# An antibody Fv against a YqcC-like domain: a review of changes at the interface

Target, YqcC-like domain-containing protein from Gammaproteobacteria: MELSQCQARSAELLLEIEAEMRRIGLWAQEAPSAADLASPLPFCCDTLNFAQWLQFVFLPRMKILLEAGAALPSQCGLAPMAEESFRFVEINTVKISALLRQVDDTLTAGAENCSSH

Starting antibody Fv, heavy and light chains, each numbered sequentially from its first residue: VH: EVQLQESGPSLVKPSQTLSLTCSVTGDTINNNGWSWIRKFPGNKLEYMGYISDSGTAYYHPSLKSRISITRDTSKNQYYLQLNSVTTEDTATYYCASVNGSVWGAGTTVTVSS VL: DIVLTQSPATLSVTPGDSVSLSCRASQSVGKRLHWYQQKSHESPRLLIKYASTLASGIPSRFSGSGSGTDFTLSINSVETEDFGMYFCQQTPFGSDTFGGGTKLEIK

A model of the two together, with the target as the first chain:
């Protein structure tokens, strides 16, 4: 799989993640404060829940990278973070968690294997 | 309505393996995550670990060398195995959903010679 | 390990009093702090999730607040069924920890 195919697959998955977040009610109408978004901790874990981090930090950052043709992260740890963060969410999160796992897998493959095709 | 029921021995000898079963009704085992928690004499709670809806198990570091949490989707059950028990493992063991909303009644296990 | 320190250990009150229970974490847990009630011979019951969100079926006299390291469970106008143990819990990847509990008892 070529690098451009990995970037295209990533872009497709990000759209599916937004659509699923909207469908199951995880997409917020209002952004967190600028101070909350500027947290130096991984996943903004002191100021944001995981859904807020996905919507207001991860997806916008990835969109910028994809539009610029820049290198994507080689791994993100989205799947284990989703499994932990959605423990207390009362809605069915199986599909959103599976999509996040596919992003992790695509990014790992894109770091090395996509350049060989 | 989701219901959880622990089953297993009430007495286990030191150095043996404690094996408990949680039977789940009202939900499909692979649609949710499921945990084991224990309460020691003296009202101290310890989170032992959970198995996620994908089948990945996560364990408390203090137990990682001797704990196993598994599931059987055909029986709609999940299991706790705790190896090499000592009297310090005497507790009431609970199964629970990972969101903390549903708990079994608990089963008291005494580790004694 | 993240240590959760609950205070006071015991709180003696008369029905109708309003009370606050404290949980302090040894390091920041954001809002990933949950509260449980456990009465004698019963299983724990989830009261508050994510520091301040009331769990389904829990009376509105219960509320939670805080983030980071300092958290409070408040009970407005304690009722006779509220006496028992209260535990806080923080949640990371199976290495969750519980506080030592606060016993709420009748004066």
């Amino acid at each position: 799989m070529e690098l451009s195919q990995c970037q295209a697959r990533s872009a497709e998955l990000l759209l599916e993640i937004e659509a699923e977040m909207r469908r199951i009610g995880l997409w917020a109408q209002e952004a967190p404060s600028a101070a909350d978004l500027a947290s130096p901790l991984p996943f903004c874990c002191d100021t944001l829940n995981f859904a807020q981090w996905l919507q207001f930090v991860f997806l916008p950052r990835m969109k910028i990278l994809l539009e610029a043709g820049a290198a994507l992260p080689s791994q993100c740890g989205l799947a284990p973070m989703a499994e932990e963060s959605f423990r207390f969410v009362e809605i069915n999160t199986v599909k959103i968690s599976a999509l996040l796992r596919q992003v992790d897998d695509t990014l790992t493959a894109g770091a090395e294997n996509c350049s060989s095709h | 309505e989701v219901q959880l029921q622990e089953s297993g021995p009430s007495l286990v000898k030191p150095s043996q393996t404690l094996s408990l079963t949680c039977s789940v009704t009202g939900d499909t085992i692979n649609n949710n995550g499921w945990s084991w928690i224990r309460k020691f004499p003296g009202n101290k709670l310890e989170y032992m670990g959970y198995i996620s809806d994908s089948g990945t198990a996560y364990y408390h570091p203090s137990l990682k060398s001797r704990i196993s949490i598994t599931r059987d989707t055909s029986k709609n059950q999940y299991y706790l195995q705790l190896n090499s028990v000592t009297t310090e493992d005497t507790a009431t063991y609970y199964c629970a959903s990972v969101n903390g909303s549903v708990w079994g009644a608990g089963t008291t296990v005494t580790v004694s010679s | 390990d993240i240590v959760l320190t609950q205070s006071p250990a015991t709180l003696s009150v008369t029905p109708g009093d309003s009370v606050s229970l404290s949980c302090r974490a040894s390091q920041s847990v954001g809002k990933r702090l949950h509260w449980y009630q456990q009465k004698s011979h019963e299983s724990p019951r989830l009261l508050i999730k994510y520091a301040s969100t009331l769990a389904s079926g829990i009376p509105s006299r219960f509320s939670g607040s805080g983030s980071g390291t300092d958290f409070t469970l408040s009970i407005n106008s304690v009722e006779t069924e509220d006496f028992g143990m209260y535990f806080c819990q923080q949640t990371p990847f199976g290495s969750d920890t519980f506080g030592g509990g606060t016993k709420l008892e009748i004066k």

All structures here were modelled, and the effect of each change was computed from interface scores, not measured in an experiment.

## CDR-H3 and the light chain around Phe88

The first mutant carried heavy-chain N99S, in CDR-H3, and the starting antibody was its parent. The two were predicted to bind about equally well, so the parent stayed. Asn99 had lain against target Phe88 and shared a backbone-to-backbone hydrogen bond with target Arg87. Ser99 kept that bond but lost the contact with Phe88. The side-chain contact was probably worth little, since a smaller polar residue did as well without it.

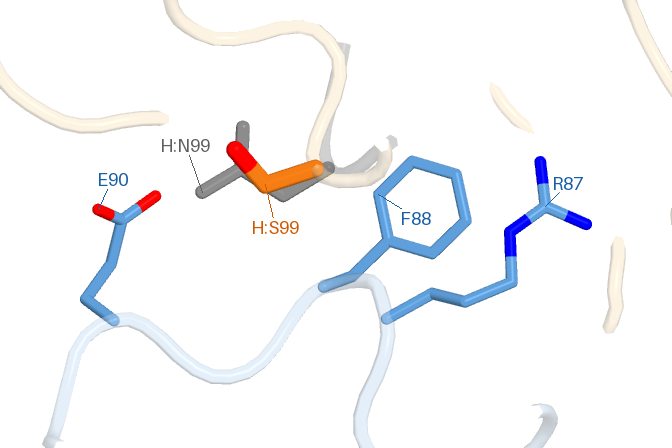
Heavy-chain N99S beside target Arg87, Phe88 and Glu90, with the old side chain in gray, the new one in orange and target residues in blue. The close-ups each come from a single predicted structure, whose polar contacts are dashed; a bond that most other predictions lack is treated as absent in the text.

The next mutant joined two light-chain changes, H34Y in CDR-L1 + D96E in CDR-L3. It is expected to reduce affinity greatly, and the parent was kept. In the parent, His34 rested on target Phe88, while Asp96 formed a salt bridge with target Arg87 despite lying near the like-charged Glu84. The mutant complex could not be modelled with confidence, so its contacts cannot be read. D96E keeps the negative charge but lengthens the side chain, which may have disturbed a close fit; the pair does not show which change did the harm.

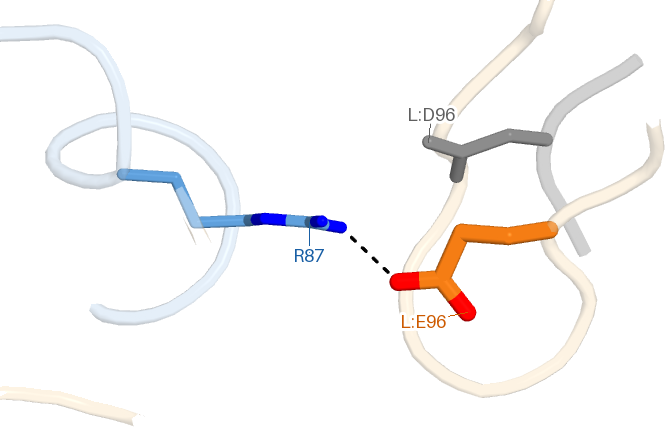
Light-chain D96E, one of the mutant's two changes, beside target Arg87.

Light-chain T91I + D96E followed, both in CDR-L3. This mutant was far inferior by the score, and the parent again stood. Thr91 had touched target Arg87 and Phe88, and Asp96 had its salt bridge with Arg87. Once more the model gave no trustworthy placement. Isoleucine gives up threonine's hydroxyl for a bulkier, greasy side chain, a doubtful trade beside charged Arg87, but D96E was present too and the blame cannot be divided.

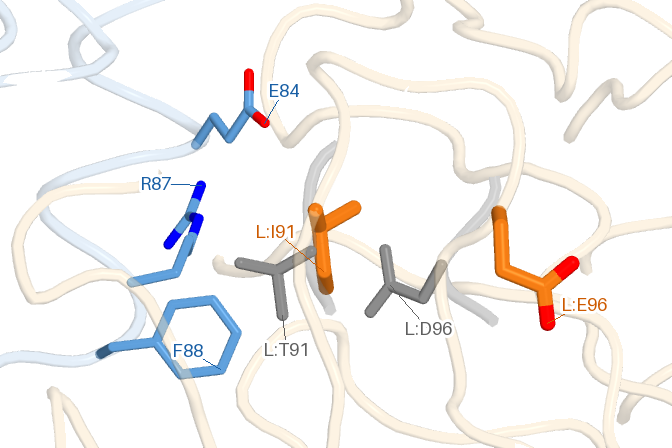
Light-chain T91I and D96E beside target Glu84, Arg87 and Phe88.

## The glutamate pair, Glu83 and Glu84

Heavy-chain Y50E, in CDR-H2, was then tried alone. It is expected to be a far weaker binder, and it was not carried forward. Tyr50 had made a hydrogen bond to target Glu84 and lain against target Arg87. With Glu50 the predicted complex was no longer reliable. The likely reason is charge: an acid here would face the acidic Glu84, and the aromatic surface against Arg87 would be gone.

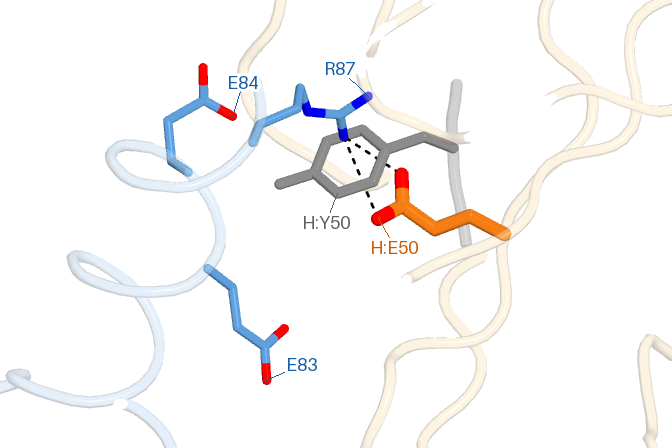
Heavy-chain Y50E beside target Glu83, Glu84 and Arg87.

Light-chain P92T, in CDR-L3, came next. It ranked better than the parent and became the new parent. Pro92 had made only marginal contact with target Glu84, whereas the backbone of Thr92 formed a hydrogen bond to that glutamate. Proline has no backbone N–H to offer, so replacing it probably made this bond possible.

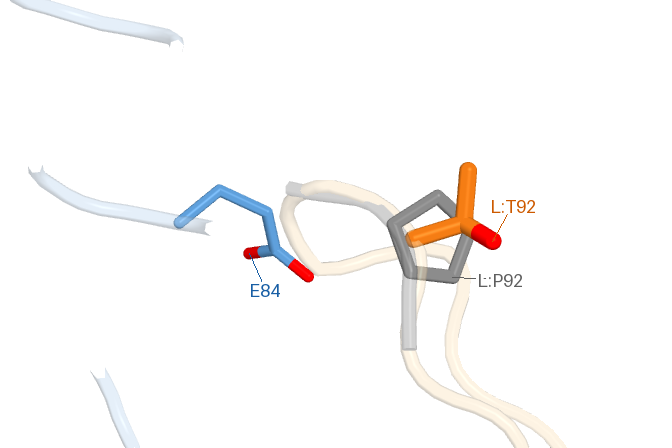
Light-chain P92T beside target Glu84.

## The Cys45–Asn49 loop and the CDR-H2 edge

The following mutant combined heavy-chain D53Q, in CDR-H2, with light-chain G30H, in CDR-L1. It is expected to enhance affinity, and both changes were carried forward. Asp53 had sat close to target Glu83, acid near acid; Gln53 instead rested on target Val94. Gly30 had only grazed target Cys45 and Asp46, while His30 lay along Asp46, Thr47, Leu48 and Asn49 and formed a side-chain hydrogen bond to the backbone of Thr47. In exchange, the backbone hydrogen bonds from light-chain Thr92 and Phe93 to Glu84 disappeared. Relief of like charge and a larger polar surface both plausibly helped, but their shares are unknown.

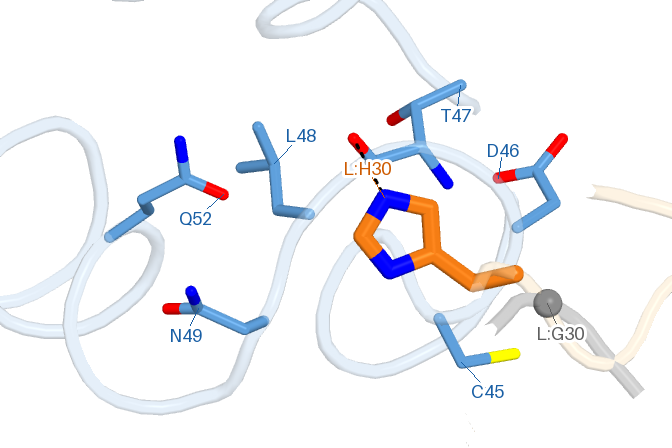
Light-chain G30H, one of the mutant's two changes, beside the target loop from Cys45 to Asn49 and nearby Gln52.

Heavy-chain Y58K, in CDR-H2, was next paired with light-chain T91D, in CDR-L3. The mutant ranked far worse and was dropped. Tyr58 had lain against target Pro80 and formed a hydrogen bond to target Glu83; Thr91 had touched target Phe88. No dependable arrangement of the mutant complex emerged. T91D adds a negative charge in the neighborhood of Glu84, a plausible source of repulsion, while Y58K removes an aromatic ring from Pro80. Either could have contributed.

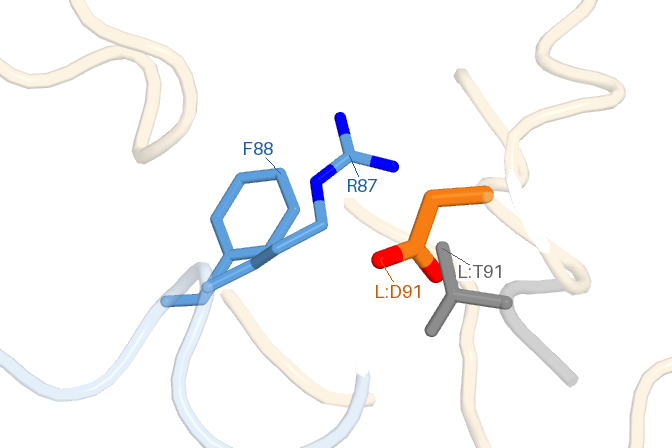
Light-chain T91D, one of the mutant's two changes, beside target Arg87 and Phe88.

Heavy-chain S52Y, also in CDR-H2, was a single change. By the score it was far inferior, so the parent remained. Ser52 had made a hydrogen bond to target Glu83 and lain against it. Tyr52 still touched Glu83 and gained hydrogen bonds to both the side chain and the backbone of Glu84. Its local contacts therefore do not explain the loss. Farther away, light-chain His30 gave up its hydrogen bond to Thr47 and its contacts with Thr47 and Leu48, so the bulkier residue may have shifted how the antibody sat.

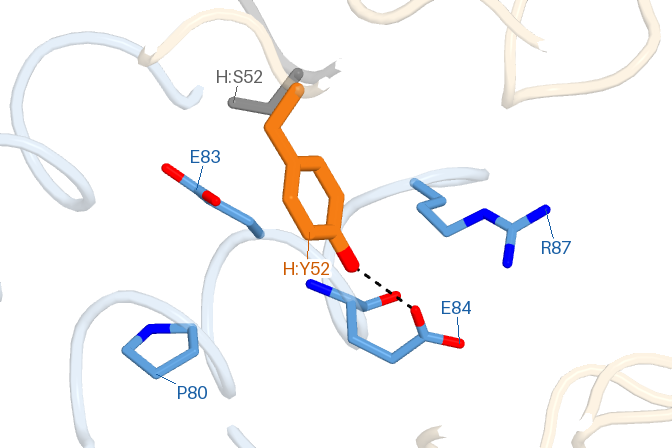
Heavy-chain S52Y beside target Pro80, Glu83, Glu84 and Arg87.

## Light-chain contacts from Phe88 to Cys45

Light-chain H34Y returned, this time without D96E. The mutant scored level with the parent, which was retained. Tyr34, like His34, lay against target Phe88, so one aromatic ring seems to have served as well as the other. Elsewhere the backbone bonds from light-chain Thr92 and Phe93 to Glu84 reappeared, while some contacts with target Asn49, Cys45 and Val89 were lost. This result casts some suspicion on D96E in the earlier pair, though the parent had changed in between.

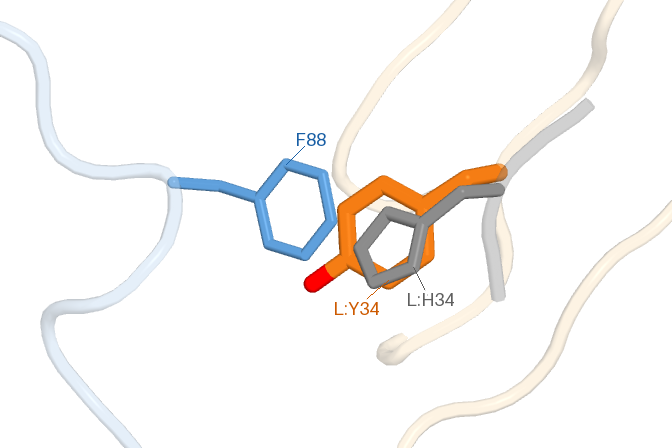
Light-chain H34Y beside target Phe88.

Light-chain R32W, in CDR-L1, replaced a long charged side chain with a broad aromatic one. It is expected to reduce affinity greatly, and the parent was kept. Arg32 had formed a side-chain hydrogen bond to the backbone of target Cys45 and lain against that residue. The mutant complex could not be placed with confidence. Tryptophan's bulk, and its poorer match for arginine's hydrogen bonding, offer a likely explanation.

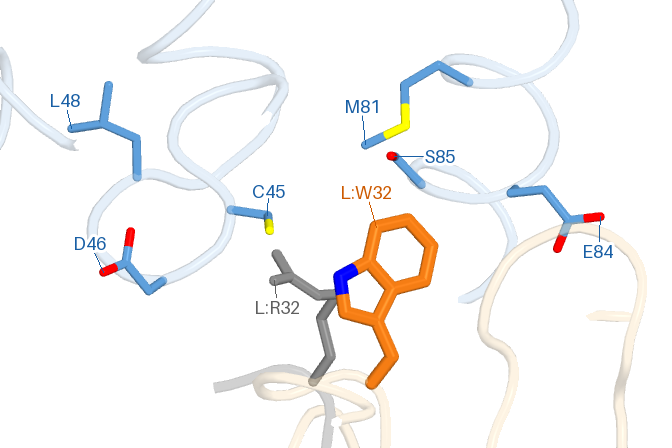
Light-chain R32W beside target Cys45, Asp46, Leu48, Met81, Glu84 and Ser85.

Heavy-chain S52G took the CDR-H2 position the other way, to no side chain at all. There was no appreciable difference in predicted affinity, and the parent stayed. Ser52's hydrogen bond to target Glu83 was lost, leaving only slight contact, but the backbones of neighboring Gln53 and Ser54 now formed hydrogen bonds to the same glutamate. These probably made up for the missing hydroxyl.

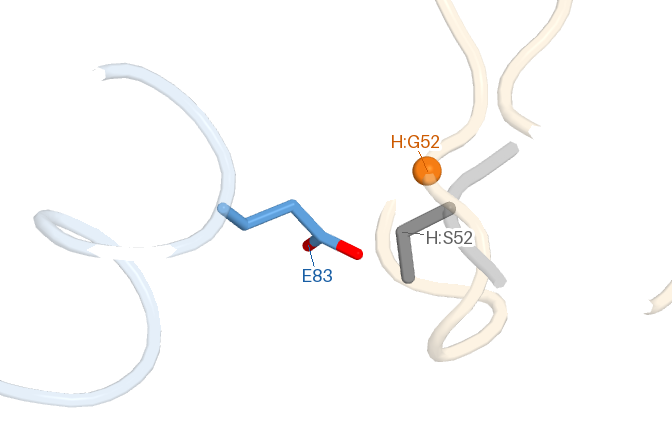
Heavy-chain S52G beside target Glu83.

Light-chain T91Q, in CDR-L3, was tested by itself. It is expected to be a stronger binder than its parent, and it became the new one. Thr91 had touched target Phe88. Gln91 kept that contact and added side-chain hydrogen bonds to both the side chain and the backbone of target Glu84. The backbone bonds from Thr92 and Phe93 to Glu84 were also present again, while His30 lost its contact with Asn49. A longer, neutral, polar side chain appears well suited to reaching this acidic residue.

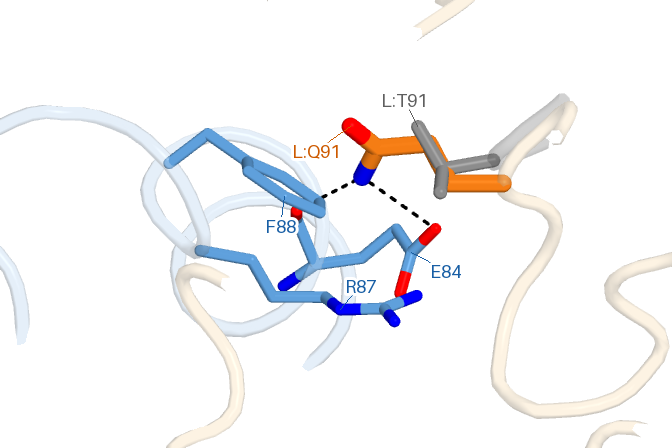
Light-chain T91Q beside target Glu84, Arg87 and Phe88.

## CDR-H3, CDR-L1 and CDR-H2 in the newer parent

Heavy-chain N99S was tried again in this changed background. Once more it ranked about the same, and the parent was unchanged. Asn99 had lain against target Phe88; Ser99 left that residue but made a backbone-to-backbone hydrogen bond with target Arg87. One modest contact seems to have been exchanged for another.

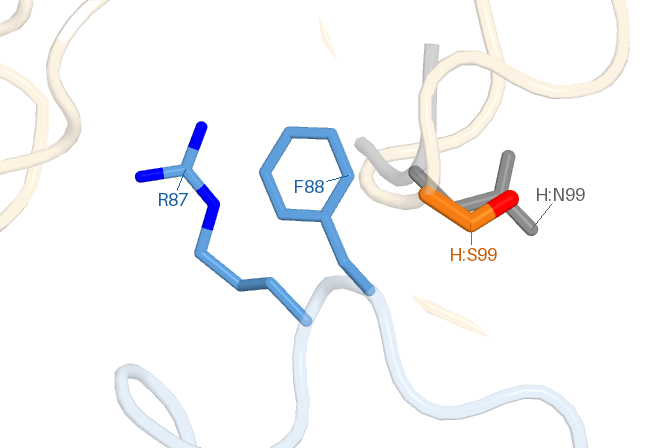
Heavy-chain N99S in the newer parent, beside target Arg87 and Phe88.

Light-chain R32L put a shorter, greasy side chain in place of Arg32. The mutant was inferior by the score and was set aside. Arg32's hydrogen bond to the backbone of target Cys45 vanished, and Leu32 found no lasting contact of its own. His30 also lost its bond to the backbone of Thr47. Leucine cannot form a side-chain hydrogen bond, which probably accounts for at least part of the decline.

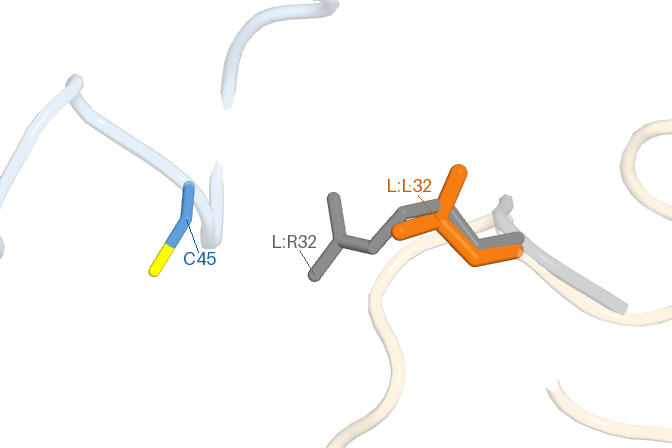
Light-chain R32L beside target Cys45.

Light-chain R32M offered a longer, flexible replacement at the same position. It too is expected to reduce affinity, and the parent held. Met32 merely brushed target Ser85, and the bonds from position 32 to Cys45 and from His30 to Thr47 were both missing. Length without arginine's polar, charged end was apparently not enough.

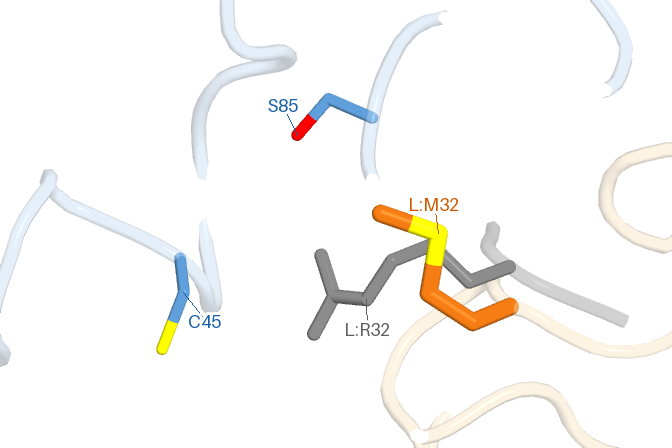
Light-chain R32M beside target Cys45 and Ser85.

Heavy-chain Y50E + Q53L then changed two CDR-H2 positions together. This mutant ranked far worse, leaving the parent in place. Tyr50 had its hydrogen bond to target Glu84 and its contact with target Arg87, while Gln53 lay against target Val94. The model again settled on no credible complex. Y50E had been similarly damaging alone, so acid near acid is a sufficient likely cause; what Q53L added cannot be told.

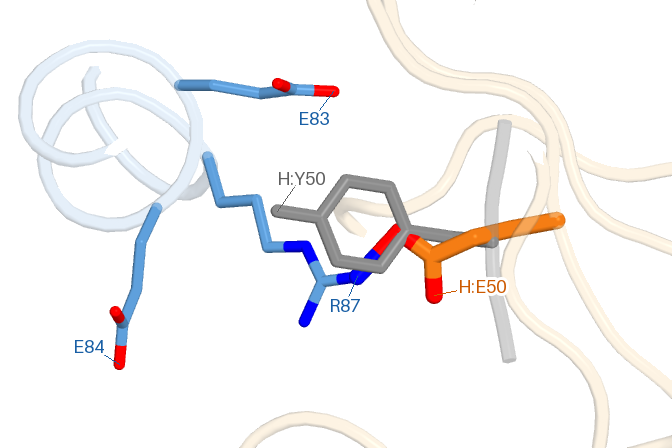
Heavy-chain Y50E, one of the mutant's two changes, beside target Glu83, Glu84 and Arg87.

Heavy-chain G100F placed a large aromatic ring in CDR-H3. It is expected to be a weaker binder, and the parent was kept. Gly100 had made only slight contact with target Phe88, and Phe100 did little more there and at Arg87. The Val98 backbone gained a hydrogen bond to Arg87, but heavy-chain Tyr47 lost its own, light-chain Tyr50 lost one to the backbone of Phe88, and light-chain Thr92 lost one to Glu84. The added bulk probably disturbed its surroundings more than it helped.

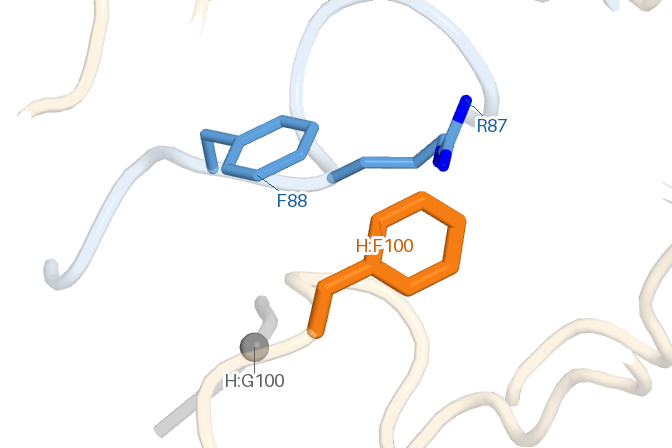
Heavy-chain G100F beside target Arg87 and Phe88.

Heavy-chain Y50T + Y58R altered both CDR-H2 tyrosines. The pair ranked worse than the parent, which was not replaced. Tyr50's contacts with target Glu84 and Arg87 were lost, and Thr50 made no durable ones. Tyr58's hydrogen bond to target Glu83 also went, with Arg58 only skimming Pro80. New contacts from heavy-chain Val98 to Arg87 and light-chain Gln91 to Glu84 did not compensate. Losing two aromatic, hydrogen-bonding side chains probably mattered, though their separate costs are unknown.

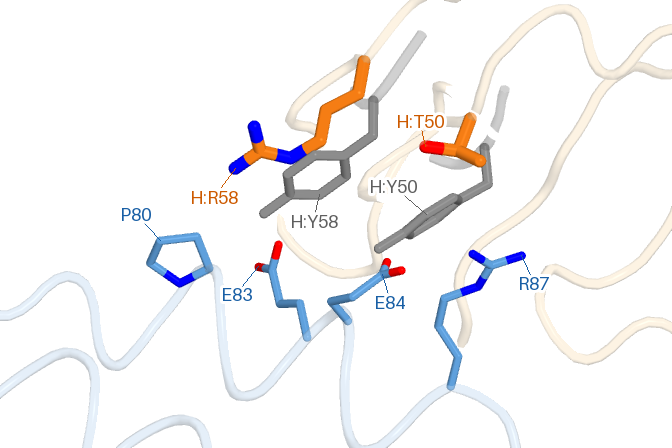
Heavy-chain Y50T and Y58R beside target Pro80, Glu83, Glu84 and Arg87.

## The assembled interface

The best design overall was the parent that emerged from T91Q. It combined heavy-chain D53Q with light-chain G30H, T91Q and P92T, and was predicted to bind far more strongly than the starting antibody. Its modelled interface was confident.

Final antibody Fv: VH: EVQLQESGPSLVKPSQTLSLTCSVTGDTINNNGWSWIRKFPGNKLEYMGYISQSGTAYYHPSLKSRISITRDTSKNQYYLQLNSVTTEDTATYYCASVNGSVWGAGTTVTVSS VL: DIVLTQSPATLSVTPGDSVSLSCRASQSVHKRLHWYQQKSHESPRLLIKYASTLASGIPSRFSGSGSGTDFTLSINSVETEDFGMYFCQQQTFGSDTFGGGTKLEIK

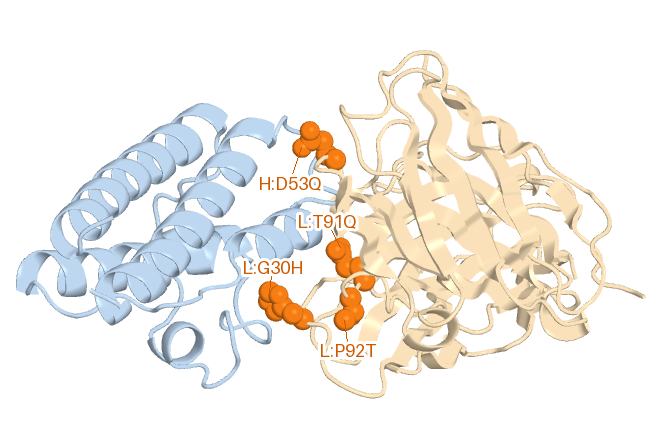
The whole final complex, with the target in pale blue, the antibody in pale orange and the side chains that differ from the start as orange spheres.

## What this target wants from a binder

The predictions favor neutral, polar or aromatic side chains facing target Glu83 and Glu84. Heavy-chain Tyr50 suits its place between Glu84 and Arg87, and an acid there is best avoided. Tyr58 also looks worth keeping, although both of its replacements were tested alongside other changes. At heavy-chain position 52, small residues are favored: serine and glycine scored alike, while tyrosine was far worse.

On the light chain, the predictions favor Gln91 for its reach to Glu84 and a non-proline residue at 92 that leaves the backbone free to bond. Arg32 should stay, since tryptophan, leucine and methionine all scored worse. His30 appears useful along the Cys45–Asn49 loop, and Gln53 on the heavy chain avoids an acid beside Glu83, but these two arrived together and their credit is shared.

Around Phe88, an aromatic residue at light-chain position 34 is favored, with histidine and tyrosine equivalent when compared alone. Heavy-chain position 99 tolerates asparagine or serine, while bulk at position 100 is discouraged. Light-chain Asp96 is best kept for its salt bridge with Arg87, with the caution that D96E was never tested by itself. Light-chain Leu46, Lys49, Tyr50 and Phe93 also carry modelled contacts, including a salt bridge from Lys49 to Glu90, but none was varied, so their importance remains an inference.